The target was stage V sporulation protein AE from Alicyclobacillaceae.

Target sequence: MNKRRVILVTDGDIVAQRALEDVAKELGARVISRSGGHPTPLDGEDVIRFILMTPHDPVIVMVDDNGSRGQGPGENVIKALCLDHRITVIGILAVASDTRYVRGAKVDFSVDRNGRIVDAAVNKNGYRLRSKRKVLFGDTVDILRKIHSPILVGIGDIGKMRGADHFRRGCPITREALRIIIELDCARPHALAPTFL

Starting antibody Fv, numbered sequentially along each chain: VH: QVQLQQSGAELVKPGASVKLSCKASGYTFTNYPIHWVKQRPGQGLEWIGEIKTYDGDTNYNQIFEGKATLTVDKSSTTAYLQLSSLTSEDSAVYYCARDGSFRQYFDYWGQGTSVTVSS VL: DIVMTQSPSSLTVTAGEKVTMTCKSSQSLYDSIIKRLLLTWYQQIPGQPPKLLIYWASVRASGVPDRFTGSGSGTDFTLTISSVQAEDLAVYYCQNSDSNTITFGVGTKLELK

Computed backbone of the complex, before any changes:
């Protein structure tokens, strides 16, 4: 397989970017952020170019629709990644938030604020939700309803969760969520390509 | 460069206690539980218990409850196994091992500490 | 507790031969959340600590040669060495990775003629 492996993350703020960058160093991965730094937001072509230029695998790509109705910038990035034959999305980290007026996305499981794998969705603080539907709510999460991914993992607010994922602790919840995506990909004969519905 | 460095061999009298150490380096100590495993001479492996390094929460094999006590010191990145009321049945090699981050498989092991209980 | 039964207790083979050993658990080791078999294999060379060989029934740990293959389903697991080499002389242990009490098989000893 010569495809570059990508993990998508539905969070774009600076705290999440710092947490992901710190964890990526430990995992031998690289973070590309559309909106987490000072540069002009990237489009899909630019994101693909940066993915293919970096000597790191997997590449973590942060996407954010800023609550846009319809087809937003994050959706365009995701579509571009799904259509490019040089790239494979090996998993998605769906970040919960206190957003209203969203449908949510069904997760396969979540990593809770204690670092445990739970058969449920979580809220922004990493507490498991009581609902058996496993639907996670977040700002950029609804776009995930249009994507087939090998795995969709729920998580609370990256780098926060009322201290549970703080950088002084090494962002342990974010680390576990990314590690499980990577380890599950290594345990498969080949990565499944995502499809846009 | 993950390493688990265990303390040296112990020769102890029956009825005494001993405290074995396991110094971790090369990784973030609080992110991985530590397990302890007993191996008597010429015999197989026997799980003693687990300690969560971030909060000190423990889970023991029932047969070691009252015999074994697991603790950690986060500042020195060291895990400890204390064995009490020693008998000849406690003569063994004791290993510490790091829990792989997701499920209980031990990706790194210490070199082992030999404990000999003799009168 | 989950009982882990290994067979045979020992094997004597010639270098280059294919070796197969088995491990049977008293309960299924399938984890329905991550959809993986939670069975681990260790190699213990005489005088050394155990070394992780295979996790999740079939995933080789880093640095483990391709000649080692794990497989299985539910309660029945197999470790295969496709062409045994001198450095493979060891005891091989299976372990359940269930969250209750961790248990090991008694081991299979591999010897060369």
């Amino acid at each position: 397989m010569n495809k570059r492996r990508v993990i998508l993350v539905t969070d774009g703020d600076i705290v999440a970017q710092r947490a992901l960058e710190d964890v990526a160093k430990e995992l031998g991965a690289r973070v590309i952020s559309r909106s987490g730094g000072h540069p002009t937001p990237l489009d899909g072509e630019d994101v693909i170019r940066f993915i293919l230029m970096t000597p790191h695998d997997p590449v973590i790509v942060m996407v954010d629709d800023n609550g846009s109705r319809g087809q937003g910038p994050g959706e365009n990035v995701i579509k571009a990644l799904c259509l490019d034959h040089r790239i494979t999305v090996i998993g998605i980290l769906a970040v919960a938030s206190d957003t209203r007026y969203v449908r949510g996305a069904k997760v396969d499981f979540s990593v809770d604020r204690n670092g445990r794998i739970v058969d449920a969705a979580v809220n922004k603080n990493g507490y498991r939700l009581r609902s058996k539907r496993k639907v996670l709510f977040g700002d950029t999460v609804d776009i995930l309803r249009k994507i087939h991914s090998p795995i969709l993992v729920g998580i609370g607010d990256i780098g926060k969760m009322r201290g549970a994922d703080h950088f002084r602790r090494g962002c342990p919840i974010t680390r576990e969520a990314l590690r499980i995506i990577i380890e599950l990909d290594c345990a498969r004969p080949h990565a499944l390509a995502p499809t846009f519905l | 460069q993950v390493q688990l460095q265990q303390s040296g061999a112990e020769l102890v009298k029956p009825g005494a206690s001993v405290k074995l150490s396991c110094k971790a380096s090369g990784y973030t100590f609080t992110n991985y539980p530590i397990h302890w495993v007993k191996q008597r001479p010429g015999q197989g492996l026997e799980w003693i218990g687990e300690i969560k390094t971030y909060d000190g929460d423990t889970n023991y094999n029932q047969i070691f409850e009252g015999k074994a006590t697991l603790t950690v010191d986060k500042s020195s990145t060291t895990a400890y196994l204390q064995l009490s009321s020693l008998t000849s049945e406690d003569s063994a090699v004791y290993y510490c091992a790091r829990d792989g981050s997701f499920r209980q498989y031990f990706d790194y092991w210490g070199q082992g500490t030999s404990v000999t209980v003799s009168s | 507790d989950i009982v882990m039964t290994q067979s045979p207790s020992s094997l004597t083979v010639t270098a280059g031969e294919k070796v197969t050993m088995t491990c049977k658990s008293s309960q299924s080791l399938y984890d329905s959340i991550i959809k993986r078999l939670l069975l681990t294999w260790y190699q213990q060379i005489p005088g050394q600590p155990p070394k992780l060989l295979i996790y999740w029934a079939s995933v080789r740990a880093s640095g483990v040669p391709d000649r080692f293959t794990g497989s299985g389903s539910g309660t029945d697991f197999t470790l295969t060495i496709s062409s045994v080499q001198a450095e493979d002389l060891a005891v091989y242990y299976c372990q359940n990775s269930d969250s209750n009490t961790i248990t090991f098989g008694v081991g299979t000893k591999l010897e060369l003629k």

Every structure and binding outcome described here was computed, and none was measured.

The first step was heavy Y54I, and with it installed the antibody was predicted to be a roughly equivalent binder. Neither the tyrosine nor the isoleucine version could be placed reliably on the target, so there were no contacts to compare. The starting design remained the reference.

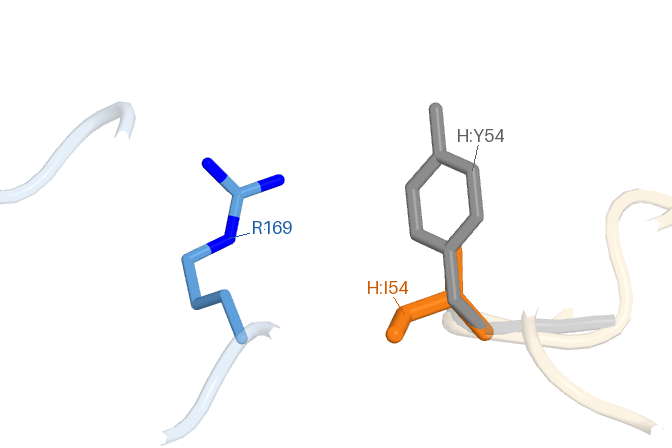
Heavy Y54I near target R169, with the old side chain in gray, the new one in orange and target residues in blue. In every panel, a dashed line is a polar contact in that particular model; the text follows the consensus of the predictions, so the two can differ.

For heavy T53P, the predicted outcome was a gain of affinity. The antibody now took up a defined position on the target, although P53 itself made no consistent contact. Proline restricts the backbone, so it may have held CDR-H2 in a shape that presented the neighboring heavy Y54 to the target. This variant became the reference.

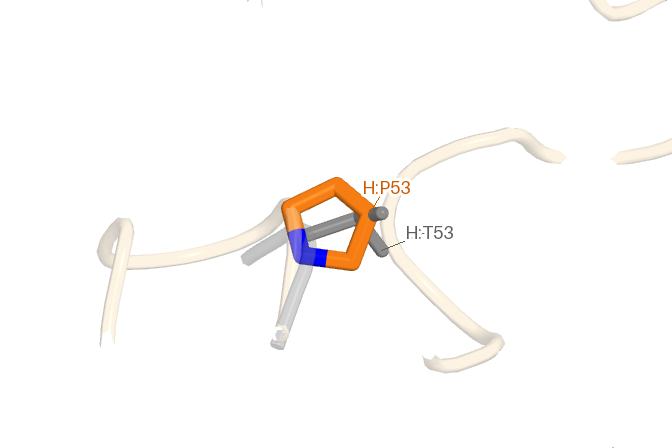
Heavy T53P, with no target residue close enough to be drawn.

The model indicated that heavy N31D with heavy S101R greatly weakened the interface. In the reference, heavy N31 lay against target R175 and hydrogen-bonded to it, while heavy S101 hydrogen-bonded to target E183. Both new charges looked complementary to those partners, yet the variant had no dependable binding position. Neither mutation could be blamed individually, and both were dropped.

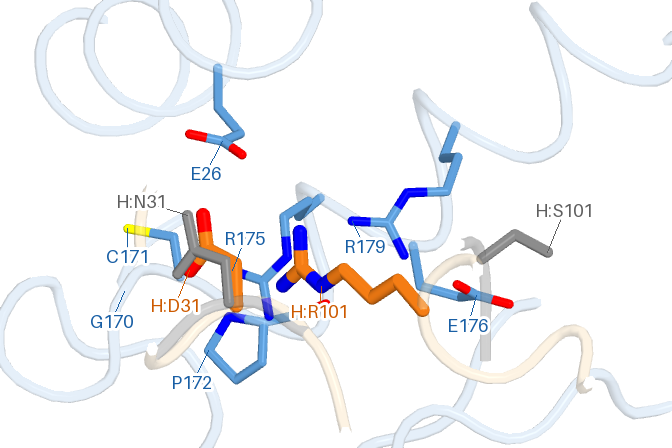
Heavy N31D and S101R with target E26, R175, E176 and R179.

With heavy S101N alone, the antibody was predicted to be a far inferior binder. The serine's hydrogen bond to target E183 gave way to an uncertain placement of the whole antibody. Asparagine can also donate hydrogen bonds, so its greater size or different geometry may have suited this part of CDR-H3 poorly. The reference kept S101.

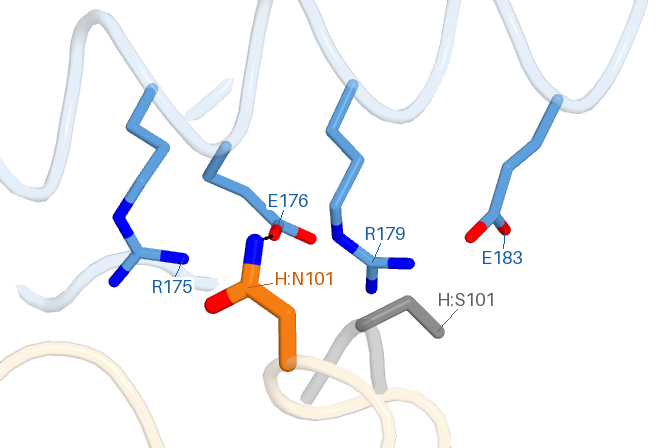
Heavy S101N with target R175, E176, R179 and E183.

For heavy Y54H, F102S and R103A together, the predicted outcome was a large loss of affinity. Heavy Y54 had rested on target R168 and R169 and hydrogen-bonded to their backbone. Heavy F102 had leaned on target E176, with which heavy R103 formed a salt bridge. The variant could not be positioned with confidence, plausibly because aromatic surface and a charge pair were removed at once, and it was discarded.

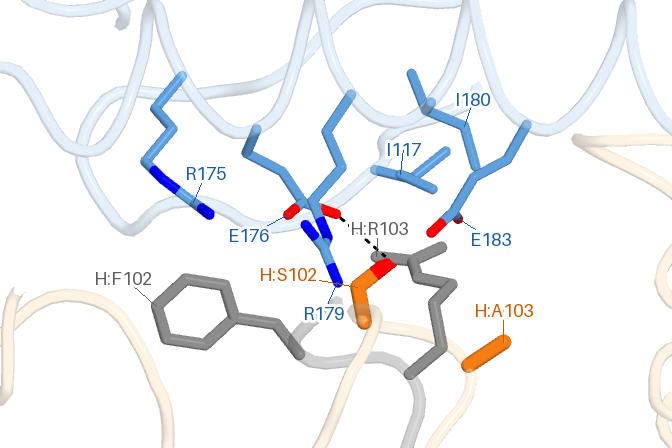
Heavy F102S and R103A with target I117, E176, R179, I180 and E183.

In the model, heavy N31H with heavy Y32D strengthened the interface. H31 kept the backbone hydrogen bond to target R175, lay against target E26, G170 and R175, and hydrogen-bonded to E26, as heavy Y32 had done before. D32 formed a salt bridge with target R179, though it also sat near the like charge of E26. The pair seemed to divide the work, with histidine serving the glutamate and aspartate the arginine. Both entered the reference.

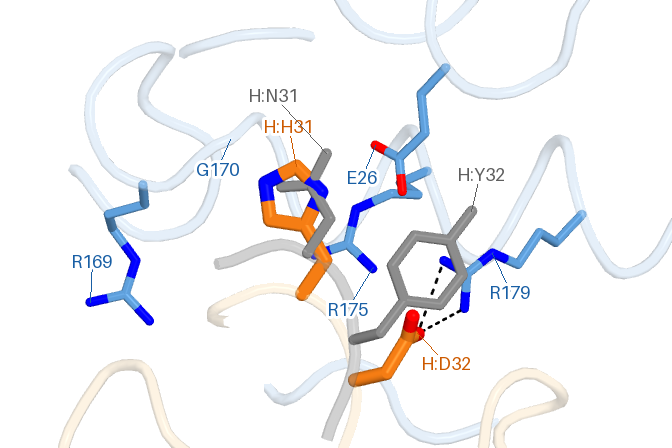
Heavy N31H and Y32D with target E26, G170, R175 and R179.

With heavy H31Q, heavy Y54D and light S62I installed, the antibody was expected to bind far more weakly. Q31 hydrogen-bonded to target R175 and the G170 backbone but lost the histidine's hold on E26. D54 exchanged the tyrosine's packing against target R169 for a salt bridge, and light position 62 stayed out of contact. Elsewhere, heavy R98 came close to the like-charged target R175, and light I34 left target I180. These losses may have outweighed the new bonds, and the reference stood.

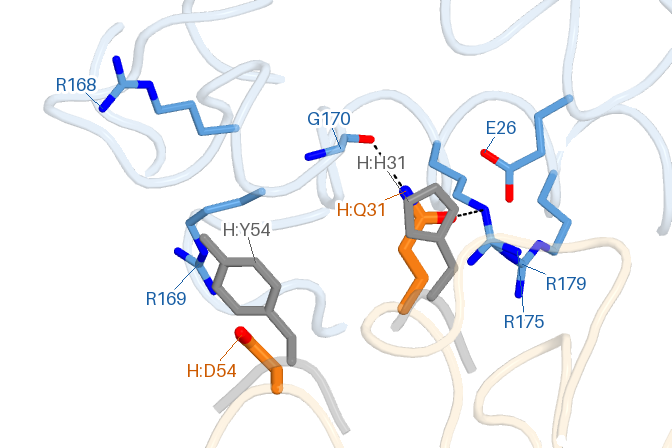
Heavy H31Q and Y54D with target E26, R168, R169, G170 and R175.

The next step combined heavy Y105R, light S32K and light T101P, for a predicted gain of affinity. Heavy Y105 had only grazed target E183, whereas the long, positive arginine formed a salt bridge with it. Neither light position made steady contact before or after, and light I34 lost its contact with target I180. The salt bridge was the most visible explanation, but its effect was not isolated. All three mutations were carried forward.

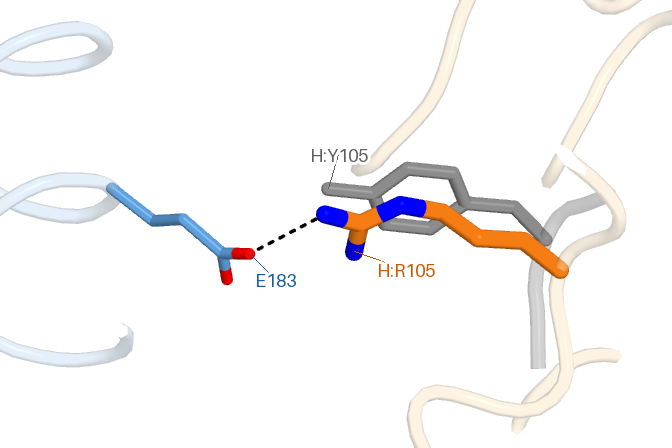
Heavy Y105R with target E183.

According to the model, light I34T with light V59G severely weakened the interface. Light I34 had nestled against target F109 and I117, and light V59 against target A187. Threonine is smaller and more polar than isoleucine, and glycine has no side chain, so the pair probably gave up useful hydrophobic contact. No reliable complex emerged, and the reference was unchanged.

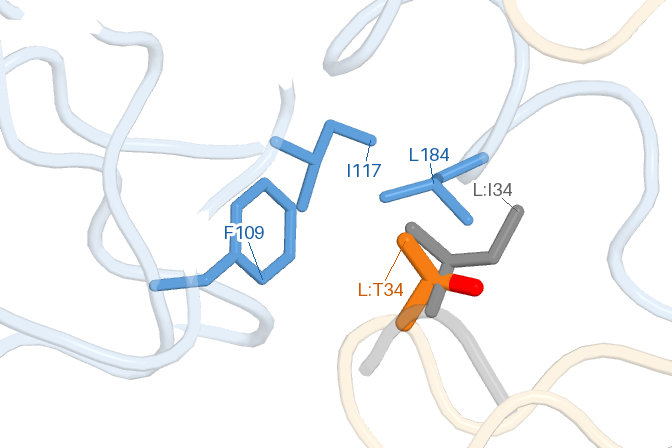
Light I34T with target F109, I117 and L184.

With heavy Y54R and light R36K, the antibody was predicted to be a much poorer binder. The reference had heavy Y54 against target R169 and light R36 against target L184, while the variant found no convincing placement. An arginine facing R169 may have been repelled, although a contribution from the lysine could not be excluded. Neither mutation was kept.

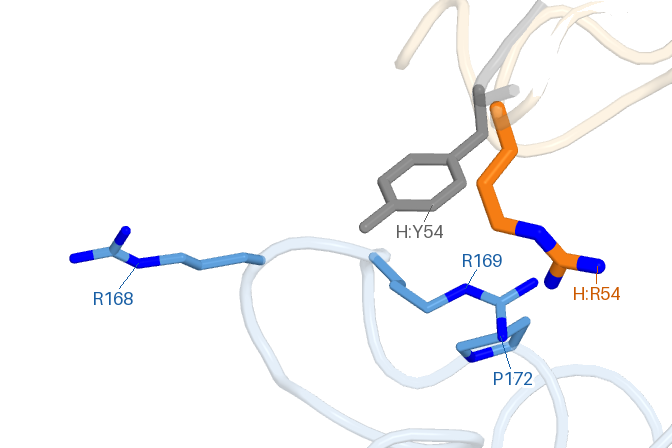
Heavy Y54R with target R168, R169 and P172.

For heavy S101G with heavy F102Y, the computed outcome was a gain of affinity. In the reference, S101 by now only brushed the target and F102 had no consistent contact. G101 remained peripheral, but Y102 settled onto target I117 and I180 and made a backbone hydrogen bond to E183. Heavy Q104 also hydrogen-bonded to E183, while heavy R105 lost its salt bridge there and heavy D32 was no longer close to target E26. Glycine's flexibility may have let the loop bring the ring onto the hydrophobic patch. This variant became the reference.

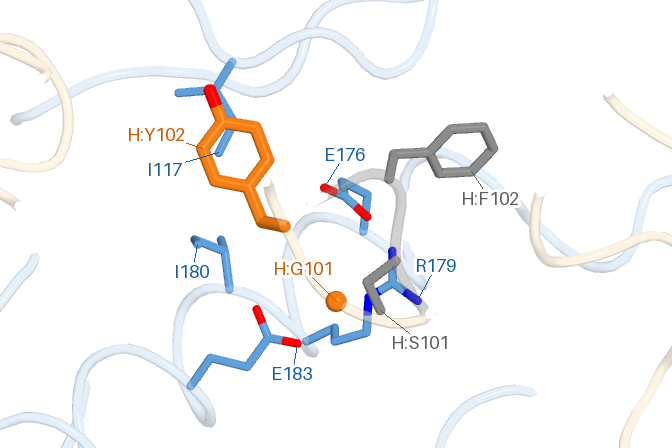
Heavy S101G and F102Y with target I117, E176, R179, I180 and E183.

The model suggested that heavy Y54D, heavy G101Y and light V59M together weakened the interface. D54 formed a salt bridge with target R169, and M59 touched target A187 as valine had. Y101 spread over target R179, I180 and E183 and hydrogen-bonded to the backbone of E176 and I180. Heavy R105 and light Y55 also engaged E183. However, the backbone hydrogen bond from heavy Y102 to E183 disappeared, as did the bonds from heavy H31 and D32 to target R175. The bulky tyrosine may have displaced better interactions, and the set was rejected.

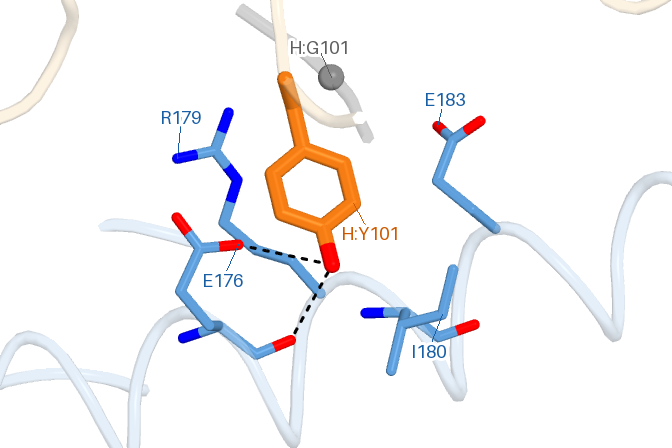
Heavy G101Y with target E176, R179, I180 and E183.

With heavy Y54D and light R36N, the antibody was predicted to be a roughly equivalent binder. D54 lost the contact with target R169, and N36 only skimmed target L184 and A187, where arginine had rested on L184. Heavy H31 gained a hydrogen bond to target R175, which perhaps compensated. Neither original side chain appeared indispensable in this background, but the reference was retained.

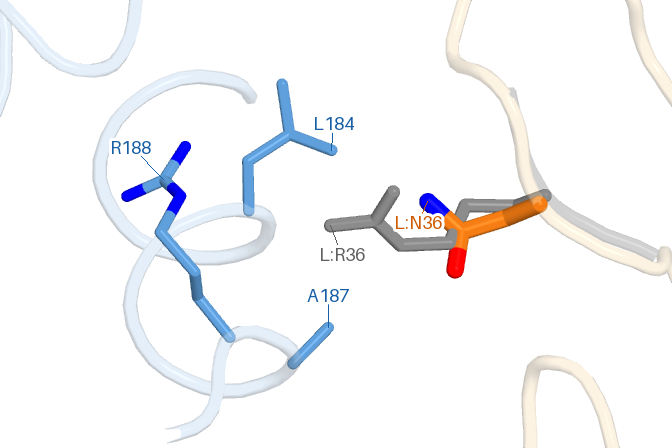
Light R36N with target L184, A187 and R188.

For heavy Y102V, heavy Q104N and light R36L, the predicted outcome was a loss of affinity. V102 touched target R179 and I180 but lost I117 and the backbone hydrogen bond to E183. The shorter N104 no longer reached E183, while L36 preserved the contact with target L184. Heavy R105 regained its salt bridge and heavy H31 touched target G170, but light W56 left target I180 and heavy D32 again approached target E26. Shortening the CDR-H3 side chains was the likeliest cause, and the mutations were dropped.

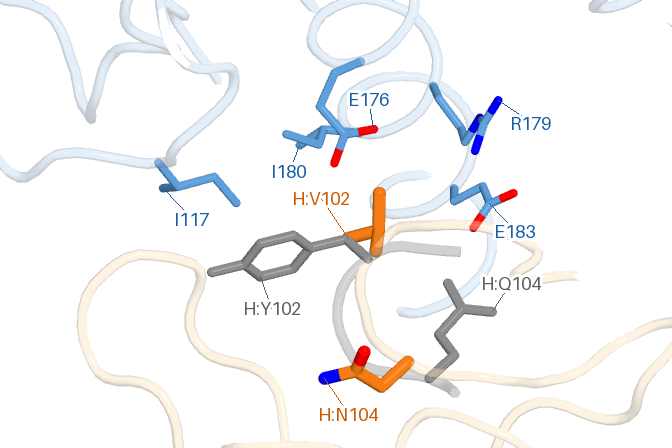
Heavy Y102V and Q104N with target I117, E176, R179, I180 and E183.

The best design was therefore the reference carrying heavy N31H, Y32D, T53P, S101G, F102Y and Y105R with light S32K and T101P. It was predicted to bind far better than the start, with a confidently modelled interface.

Final sequence: VH: QVQLQQSGAELVKPGASVKLSCKASGYTFTHDPIHWVKQRPGQGLEWIGEIKPYDGDTNYNQIFEGKATLTVDKSSTTAYLQLSSLTSEDSAVYYCARDGGYRQRFDYWGQGTSVTVSS VL: DIVMTQSPSSLTVTAGEKVTMTCKSSQSLYDKIIKRLLLTWYQQIPGQPPKLLIYWASVRASGVPDRFTGSGSGTDFTLTISSVQAEDLAVYYCQNSDSNPITFGVGTKLELK

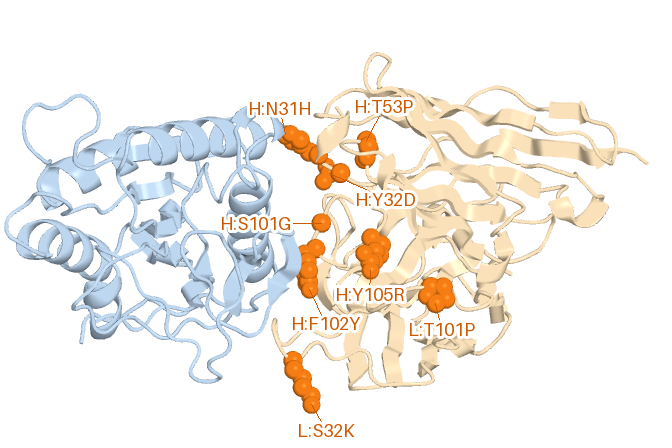
The final complex, with the target in pale blue, the binder in pale orange and side chains that differ from the start as orange spheres.

Overall, the predictions favored polar partners for the target's charged helical surface: histidine at heavy 31 for E26 and R175, aspartate at heavy 32 for R175 and R179, and glutamine at heavy 104 for E183. In CDR-H3, they favored the heavy G100 backbone bonding to target R179, a small residue at heavy 101, and tyrosine at heavy 102 covering target I117 and I180. Proline at heavy 53 helped without touching the target.

The remaining surface suited hydrophobic side chains, with light I33 and I34 on the target strands around F109 and I117, light W56 along target I180 to A187, and light V59 on A187. Heavy 54 and light 36 seemed more negotiable. The predictions argued against enlarging heavy 101, and against combinations that trimmed the hydrophobic contacts or put arginine opposite target R169. A new salt bridge did not by itself signal stronger predicted binding when established contacts were lost along the way.